Designing a minibinder against a bacterial ferredoxin-type protein

A surface that mixes loops and helices, with aromatic rings lying beside charged groups, poses an awkward chemical problem. A binder has to cover the oily parts while compensating any polar group that it takes away from water. Here that surface belongs to a bacterial 4Fe-4S ferredoxin-type domain-containing protein, and the binder is a 74-residue miniprotein. Every structure and binding effect described here is computed rather than measured.

The target sequence is: MNKKQKKALKESIKHWERMLKPENWQGRESPLGVHCLCCMTFVFCEGCPIQQYTEKTDCYGTPYYDAEEAWAVKDKAIFNKHGKKMVKLMKKILKEDY

The starting design is: QREREVTVETRPATARILIEDGRVRIRVHFPENDQSAAFQARLGSPATRQFLRDEIRRFLPPDVADAIIAVIDQ

This is the structural model for those sequences.
């Protein structure tokens, strides 16, 4: 990963970690891409570290859509389950520098 | 056809909307200040669709939001 990709991934991790804090539940940030620096930096996932690791666009093959759906229906327990998996995946990508 | 791509050109923004496999990907670009916004979601439930509409309206100018929502509600 280059510096741009690492920065975007680190900020996306922080974004997801903020959403997992109880005080931020249904707050200012949601899973939608407008709150994710990877999505805001890499148009249609071109160059996105998550896309390069999974070899899939739009966060297919990640917990993103299950977390997003849980957020939309206001299911905190299911959101936390998939959101934690999302953080774990992104931290793995960052550590492996893939 | 399960894939649909639509470009919306509404002042002050251009939006690209791709719908595939029950999922939507939206990228909005504001050329005057080189700003972008992105939204992606599964369209499979009414609650998810309503949340997406609400967030689009929250972050985008009304004319831009209405044009994008018209596409995703087709």
């Amino acid at each position: 990963m280059n510096k741009k990709q690492k920065k975007a991934l680190k900020e996306s991790i922080k974004h997801w970690e903020r959403m997992l804090k109880p005080e931020n539940w249904q707050g200012r940030e949601s899973p939608l891409g407008v709150h994710c620096l990877c999505c805001m930096t890499f148009v249609f996932c071109e160059g996105c570290p998550i896309q390069q690791y999974t070899e899939k666009t739009d966060c297919y093959g990640t917990p993103y859509y299950d977390a997003e759906e849980a957020w939309a229906v206001k299911d905190k327990a299911i959101f936390n389950k998939h959101g934690k998996k999302m953080v774990k995946l992104m931290k793995k990508i960052l550590k492996e520098d893939y | 056809q399960r894939e649909r791509e639509v470009t919306v050109e509404t002042r002050p923004a251009t939006a690209r909307i791709l719908i595939e496999d029950g999922r939507v990907r939206i990228r909005v670009h504001f050329p005057e200040n080189d700003q972008s916004a992105a939204f992606q979601a599964r369209l499979g439930s009414p609650a998810t669709r309503q949340f997406l509409r609400d967030e689009i309206r929250r972050f985008l100018p009304p004319d831009v939001a209405d044009a994008i929502i018209a596409v995703i509600d087709q």

The binder meets the target with several strands and a helix. Each step makes one or more substitutions in the best design so far.

Step 1 changes arginine 25 to glutamine, glutamine 40 to lysine and glycine 44 to aspartate, and the result is a better predicted binder. Gln25 still rests against the target's Phe44 and Asp58, but the salt bridge to Asp58 passes to the binder's Arg23. Lys40 keeps the old contacts with target Tyr64 and also reaches Asp58 and Cys59, where a positive charge plausibly suits the nearby carboxylate. The binder's Asp44 finds no lasting partner. This step cannot separate the three substitutions, and all carry forward.

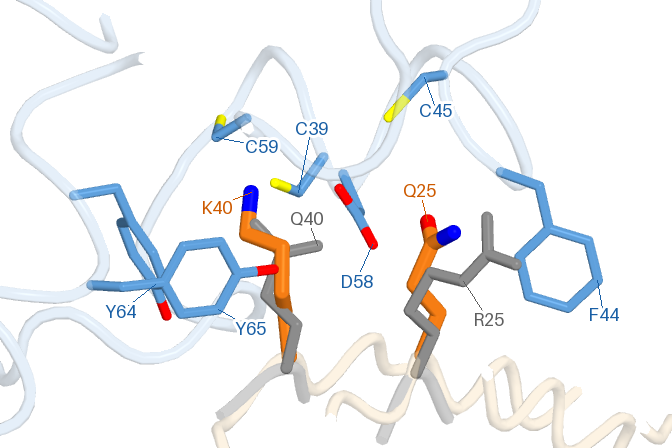
Glutamine 40 to lysine and arginine 25 to glutamine, with old side chains in gray, new ones in orange, and target residues including Phe44, Asp58 and Tyr64 in blue. Only one of the repeated predictions is pictured each time, with dashes for its possible hydrogen bonds; some don't hold up in repeat predictions, and the text doesn't count them.

Step 2 changes arginine 27 to histidine, threonine 48 to valine and phenylalanine 59 to tyrosine, leaving predicted binding about the same. His27 keeps arginine's hydrogen bond to the backbone of target Met40 but loses the one to Cys39. Val48 adds contact with target Glu69, and Tyr59 adds hydrogen bonds to target Arg28 and His35. Gains and losses may cancel, and the variant is not kept.

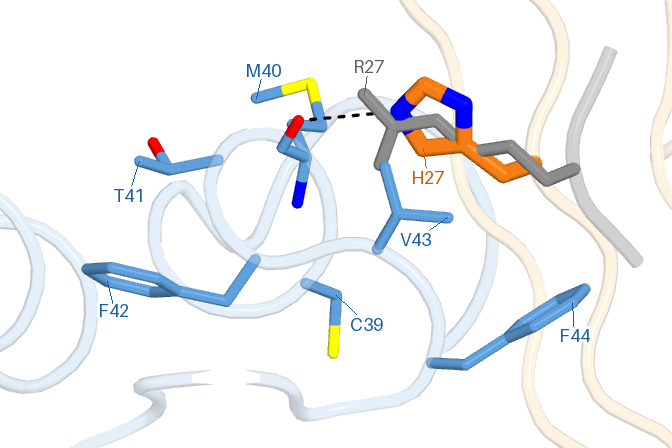
Arginine 27 to histidine, beside target Cys39, Met40, Val43 and Phe44.

In step 3, threonine 48 to histidine gives a far poorer predicted binder. Threonine sits against target Glu68, whereas the variant cannot be placed reliably on the target. The ring may be too bulky for this spot, though there are no new contacts to confirm that.

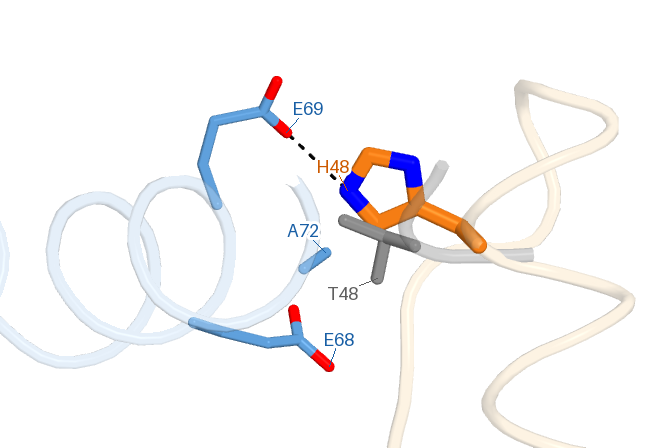
Threonine 48 to histidine, near target Glu68, Glu69 and Ala72.

Step 4 pairs glutamate 5 to leucine with phenylalanine 39 to methionine, and this is a much poorer predicted binder. Glu5 only grazes target Phe44, as Phe39 does target Leu32 and Gly33. No trustworthy complex emerges for the variant, and such light contacts do not explain the loss.

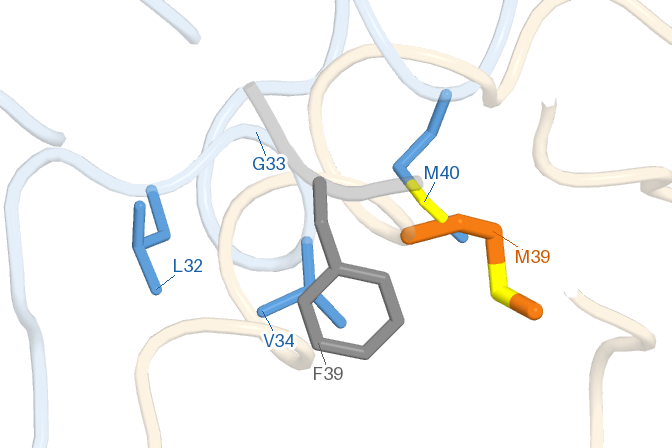
Phenylalanine 39 to methionine, overlaid on the earlier design's pose near target Leu32, Gly33 and Val34.

Step 5, glutamine 25 to glutamate with alanine 38 to glycine, yields a far poorer predicted binder. Beforehand, Gln25 touches target Phe44 and Asp58, while Ala38 pairs its backbone with target Val34 and leans on Cys39. Afterward the binding arrangement is uncertain. Glutamate could repel Asp58, and flexible glycine could loosen the backbone pairing.

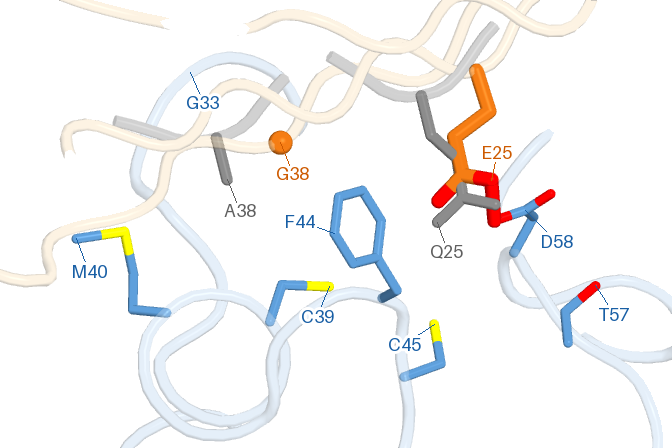
Glutamine 25 to glutamate and alanine 38 to glycine, with target Cys39, Phe44 and Asp58.

Step 6 combines alanine 38 to glycine, alanine 41 to asparagine and arginine 42 to glutamine. The variant is a far poorer predicted binder, with no dependable placement. Ala41 makes only glancing contact, but Arg42 lies against target Tyr65 and has a backbone hydrogen bond to Glu68. Gly38 is suspect because it also appears in step 5, although neither step isolates it.

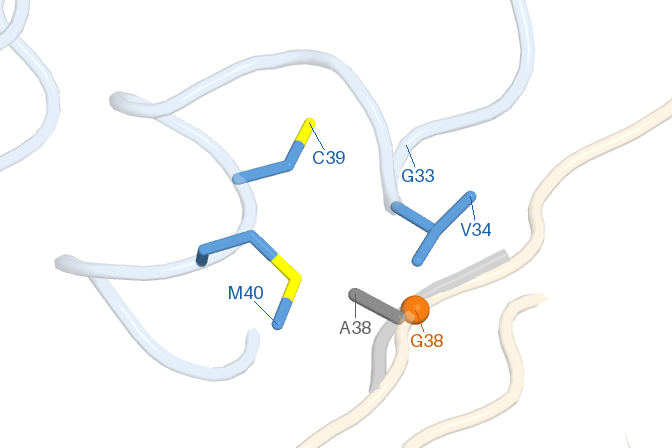
Alanine 38 to glycine, beside target Gly33, Val34 and Cys39.

With arginine 23 to tyrosine, step 7 produces a poorer predicted binder. The new ring still meets the target's Tyr60 and Tyr65, but the contact and salt bridge with Asp58 disappear. Arginine probably suits this position because it can both lie against aromatic rings and pair with an acid.

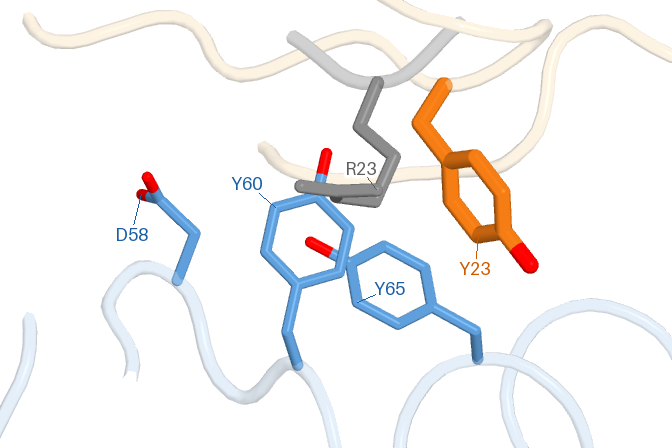
Arginine 23 to tyrosine, among target Asp58, Tyr60 and Tyr65.

Step 8 changes glutamate 20 to arginine and threonine 48 to valine, giving a far better predicted binder. Glu20 has no stable contact, while Arg20 brushes target Thr57 and Asp58, so the charge reversal may help near that acid. Valine replaces threonine's hydroxyl with a methyl and extends its contact from target Glu68 to Glu69 and Ala72. Val48 brings no net gain with different companions in step 2, so the credit remains unassigned. Both substitutions carry forward.

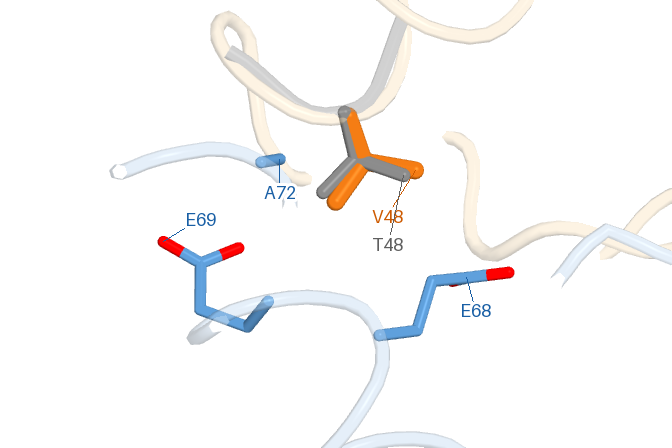
Threonine 48 to valine, against target Glu68, Glu69 and Ala72.

Step 9 changes arginine 20 to valine, arginine 23 to lysine and arginine 42 to threonine, and makes a poorer predicted binder. Val20 and Lys23 both lose touch with target Asp58, and Thr42 no longer reaches target Tyr65. Lysine keeps the charge without keeping the salt bridge, which suggests that arginine's reach and shape matter too.

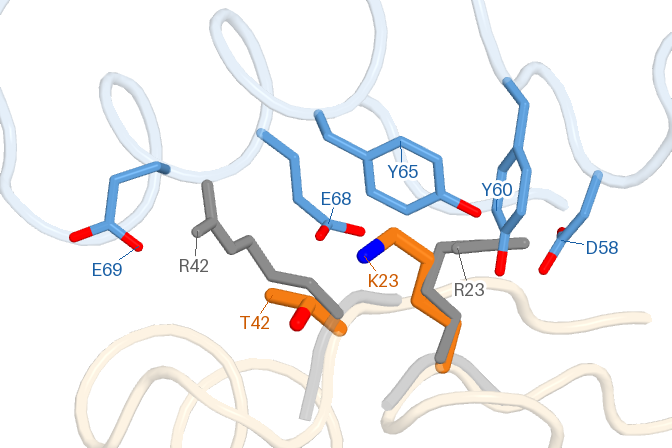
Arginine 23 to lysine and arginine 42 to threonine, with target Asp58, Tyr65 and Glu68.

In step 10, arginine 23 to leucine, lysine 40 to arginine and arginine 58 to phenylalanine together give a much poorer predicted binder. Leu23 keeps its neighbors but cannot form a salt bridge with target Asp58, and the binder's Phe58 gives up the contact and hydrogen bond with target Arg28. Arg40 retains lysine's contacts and adds target Tyr65, while the binder's Arg20 picks up a bridge to Asp58. Those gains apparently fail to cover the losses.

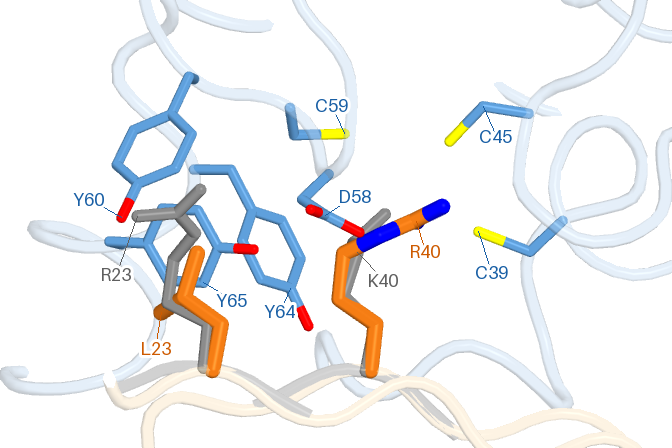
Lysine 40 to arginine and arginine 23 to leucine, near target Asp58, Tyr60, Tyr64 and Tyr65.

Step 11 changes phenylalanine 51 to alanine, and the design is a better predicted binder. The ring presses on target Ser30, Leu32, Trp71 and Ala72, a patch that alanine hardly reaches. Elsewhere, the binder's Lys40 gains a backbone hydrogen bond with target Leu32, and its Phe39 settles against target Val34. Removing bulk may let that strand seat more closely against the target loop. Ala51 carries forward.

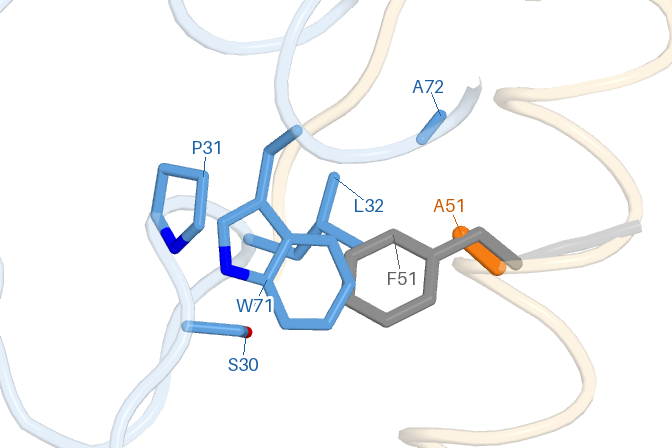
Phenylalanine 51 to alanine, facing target Ser30, Leu32, Trp71 and Ala72.

Step 12 combines arginine 27 to glycine with lysine 40 to isoleucine, for a far poorer predicted binder. Gly27 loses the hydrogen bonds to the backbone of target Cys39 and Met40 and only skims Val43 and Phe44. Ile40 still touches target Asp58 and Tyr64, but it lacks a charge and loses the backbone pairing with Leu32. Either substitution could account for the drop.

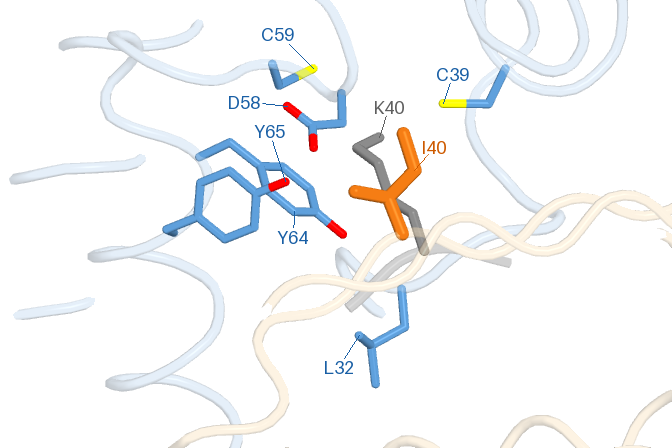
Lysine 40 to isoleucine, with target Leu32, Asp58 and Tyr64.

Glutamate 55 to proline, in step 13, makes a poorer predicted binder. Glutamate hydrogen-bonds to target Ser30 and rests on Leu32, while proline retains just a faint touch on Leu32. The binder's Lys40 also loses its backbone bond to that leucine. Proline may distort the helix as well as removing a polar contact.

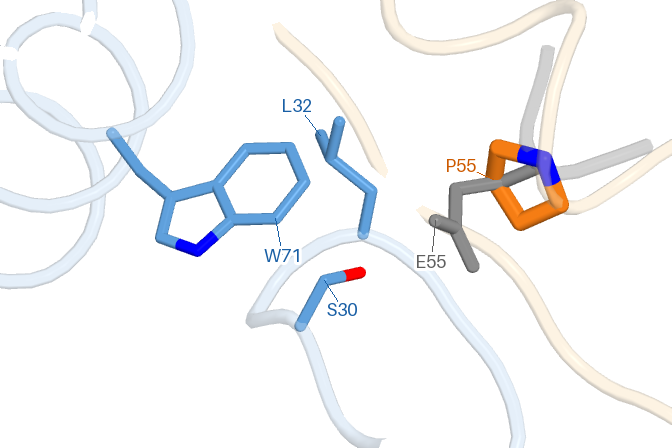
Glutamate 55 to proline, near target Ser30, Leu32 and Trp71.

Step 14 changes glutamine 25 to lysine and lysine 40 to glutamate, and the outcome is a far poorer predicted binder. Lys25 keeps target Phe44 but leaves Asp58. Glu40 holds only its backbone bond with target Leu32, and the binder's Arg23 shifts its salt bridge from target Asp58 to Glu68. Repulsion between Glu40 and Asp58 is a plausible cause.

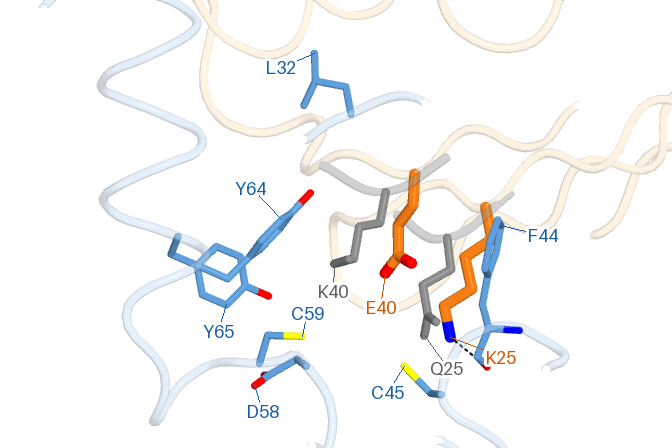
Lysine 40 to glutamate and glutamine 25 to lysine, around target Phe44, Asp58 and Tyr64.

In step 15, glutamate 55 to leucine gives a poorer predicted binder. Leucine touches target Ser30 and Leu32, but its side chain cannot hydrogen-bond to the serine. Since leucine, unlike proline, is comfortable in a helix, the missing bond is the simplest explanation that fits both substitutions.

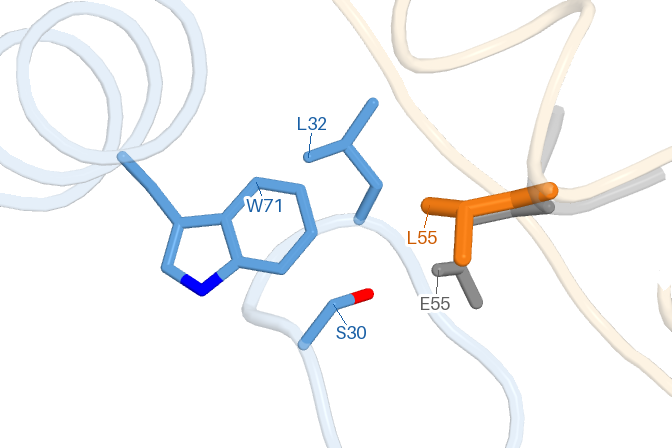
Glutamate 55 to leucine, beside target Ser30, Leu32 and Trp71.

Step 16 changes phenylalanine 59 to histidine, and predicted binding is essentially unchanged. Phenylalanine contacts target Val34 and His35, while histidine keeps only Val34. The position seems tolerant of different rings, and the best design so far retains Phe59.

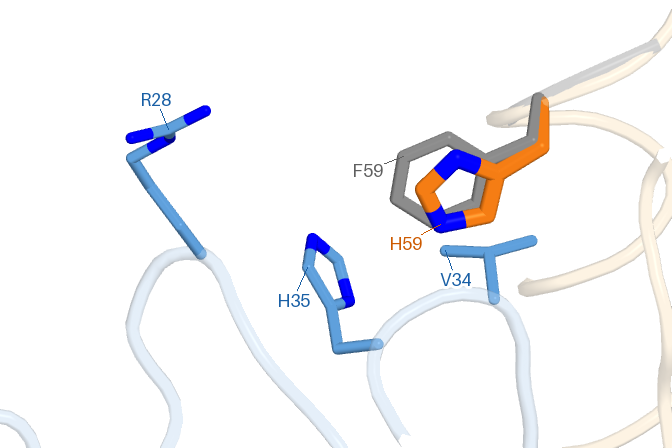
Phenylalanine 59 to histidine, near target Arg28, Val34 and His35.

Step 17 brings arginine 16 to tyrosine, arginine 42 to serine and serine 45 to lysine, producing a much poorer predicted binder. Tyr16 loses most of arginine's contact with target Phe44, and Ser42 trades target Tyr65 for an added hydrogen bond to Glu68. Lys45 replaces a hydrogen bond to target Glu69 with a salt bridge. The new polar contacts seem not to repay the lost packing on aromatic rings.

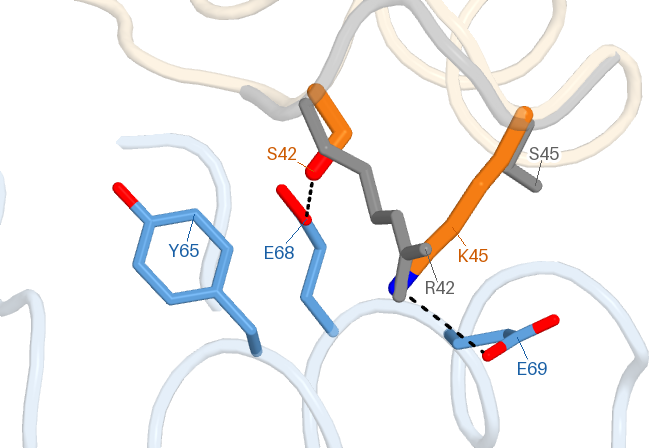
Arginine 42 to serine and serine 45 to lysine, with target Tyr65, Glu68 and Glu69.

Step 18 changes lysine 40 to glutamine, and the variant is a far poorer predicted binder. Glutamine keeps the backbone pairing with target Leu32 and still touches Tyr64, but loses the hydrogen bond to Tyr64 and the contacts with Cys39, Asp58 and Cys59. This reversal isolates one substitution from step 1 and shows that Lys40 matters in the current design, probably through both its length and its charge.

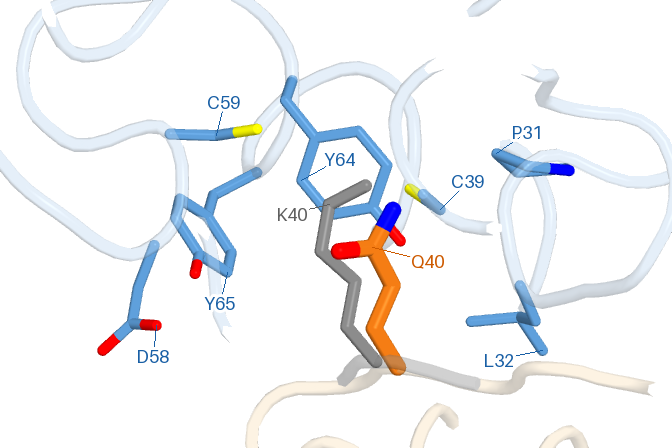
Lysine 40 to glutamine, among target Leu32, Cys39, Asp58, Cys59 and Tyr64.

The best design overall is the one from step 11, a far better predicted binder than the start, with a confidently modelled interface. It carries Arg20, Gln25, Lys40, Asp44, Val48 and Ala51.

Its sequence is: QREREVTVETRPATARILIRDGRVQIRVHFPENDQSAAFKARLDSPAVRQALRDEIRRFLPPDVADAIIAVIDQ

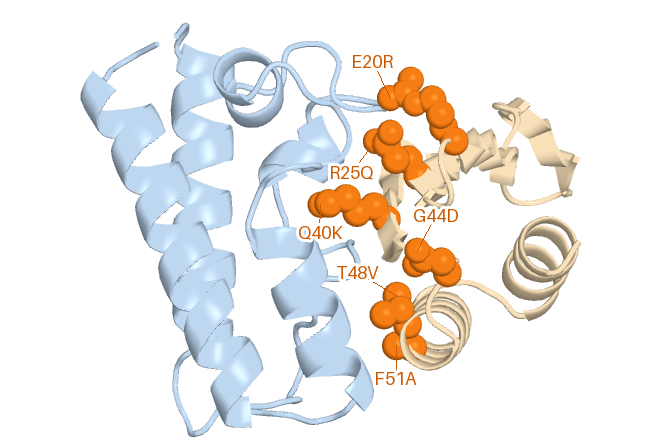
The whole final complex, with the target in pale blue, the binder in pale orange and side chains that differ from the start as orange spheres.

The predictions favor a binder that brings long, positive side chains to the target's Asp58 and its neighboring tyrosines. Lys40 and Arg23 have the clearest support, with Arg20 a possible helper. They also favor a hydrogen-bonding side chain such as Glu55 facing target Ser30, and a small residue at binder position 51, which appears to let Lys40 join Ala38 in pairing with the target's backbone. Compact valine suits binder position 48, while position 59 accepts several rings.

Evidence from combined substitutions is less direct, but it favors keeping the binder's Arg16 and Gln25 on target Phe44, Arg27 on the backbone of target Cys39 and Met40, Arg42 on target Tyr65, and Arg58 on target Arg28. Within the binder, the predictions argue against neutral or acidic residues at position 40, losing the salt bridge at 23, histidine at 48, nonpolar residues at 55 and, more tentatively, glycine at 27 or 38.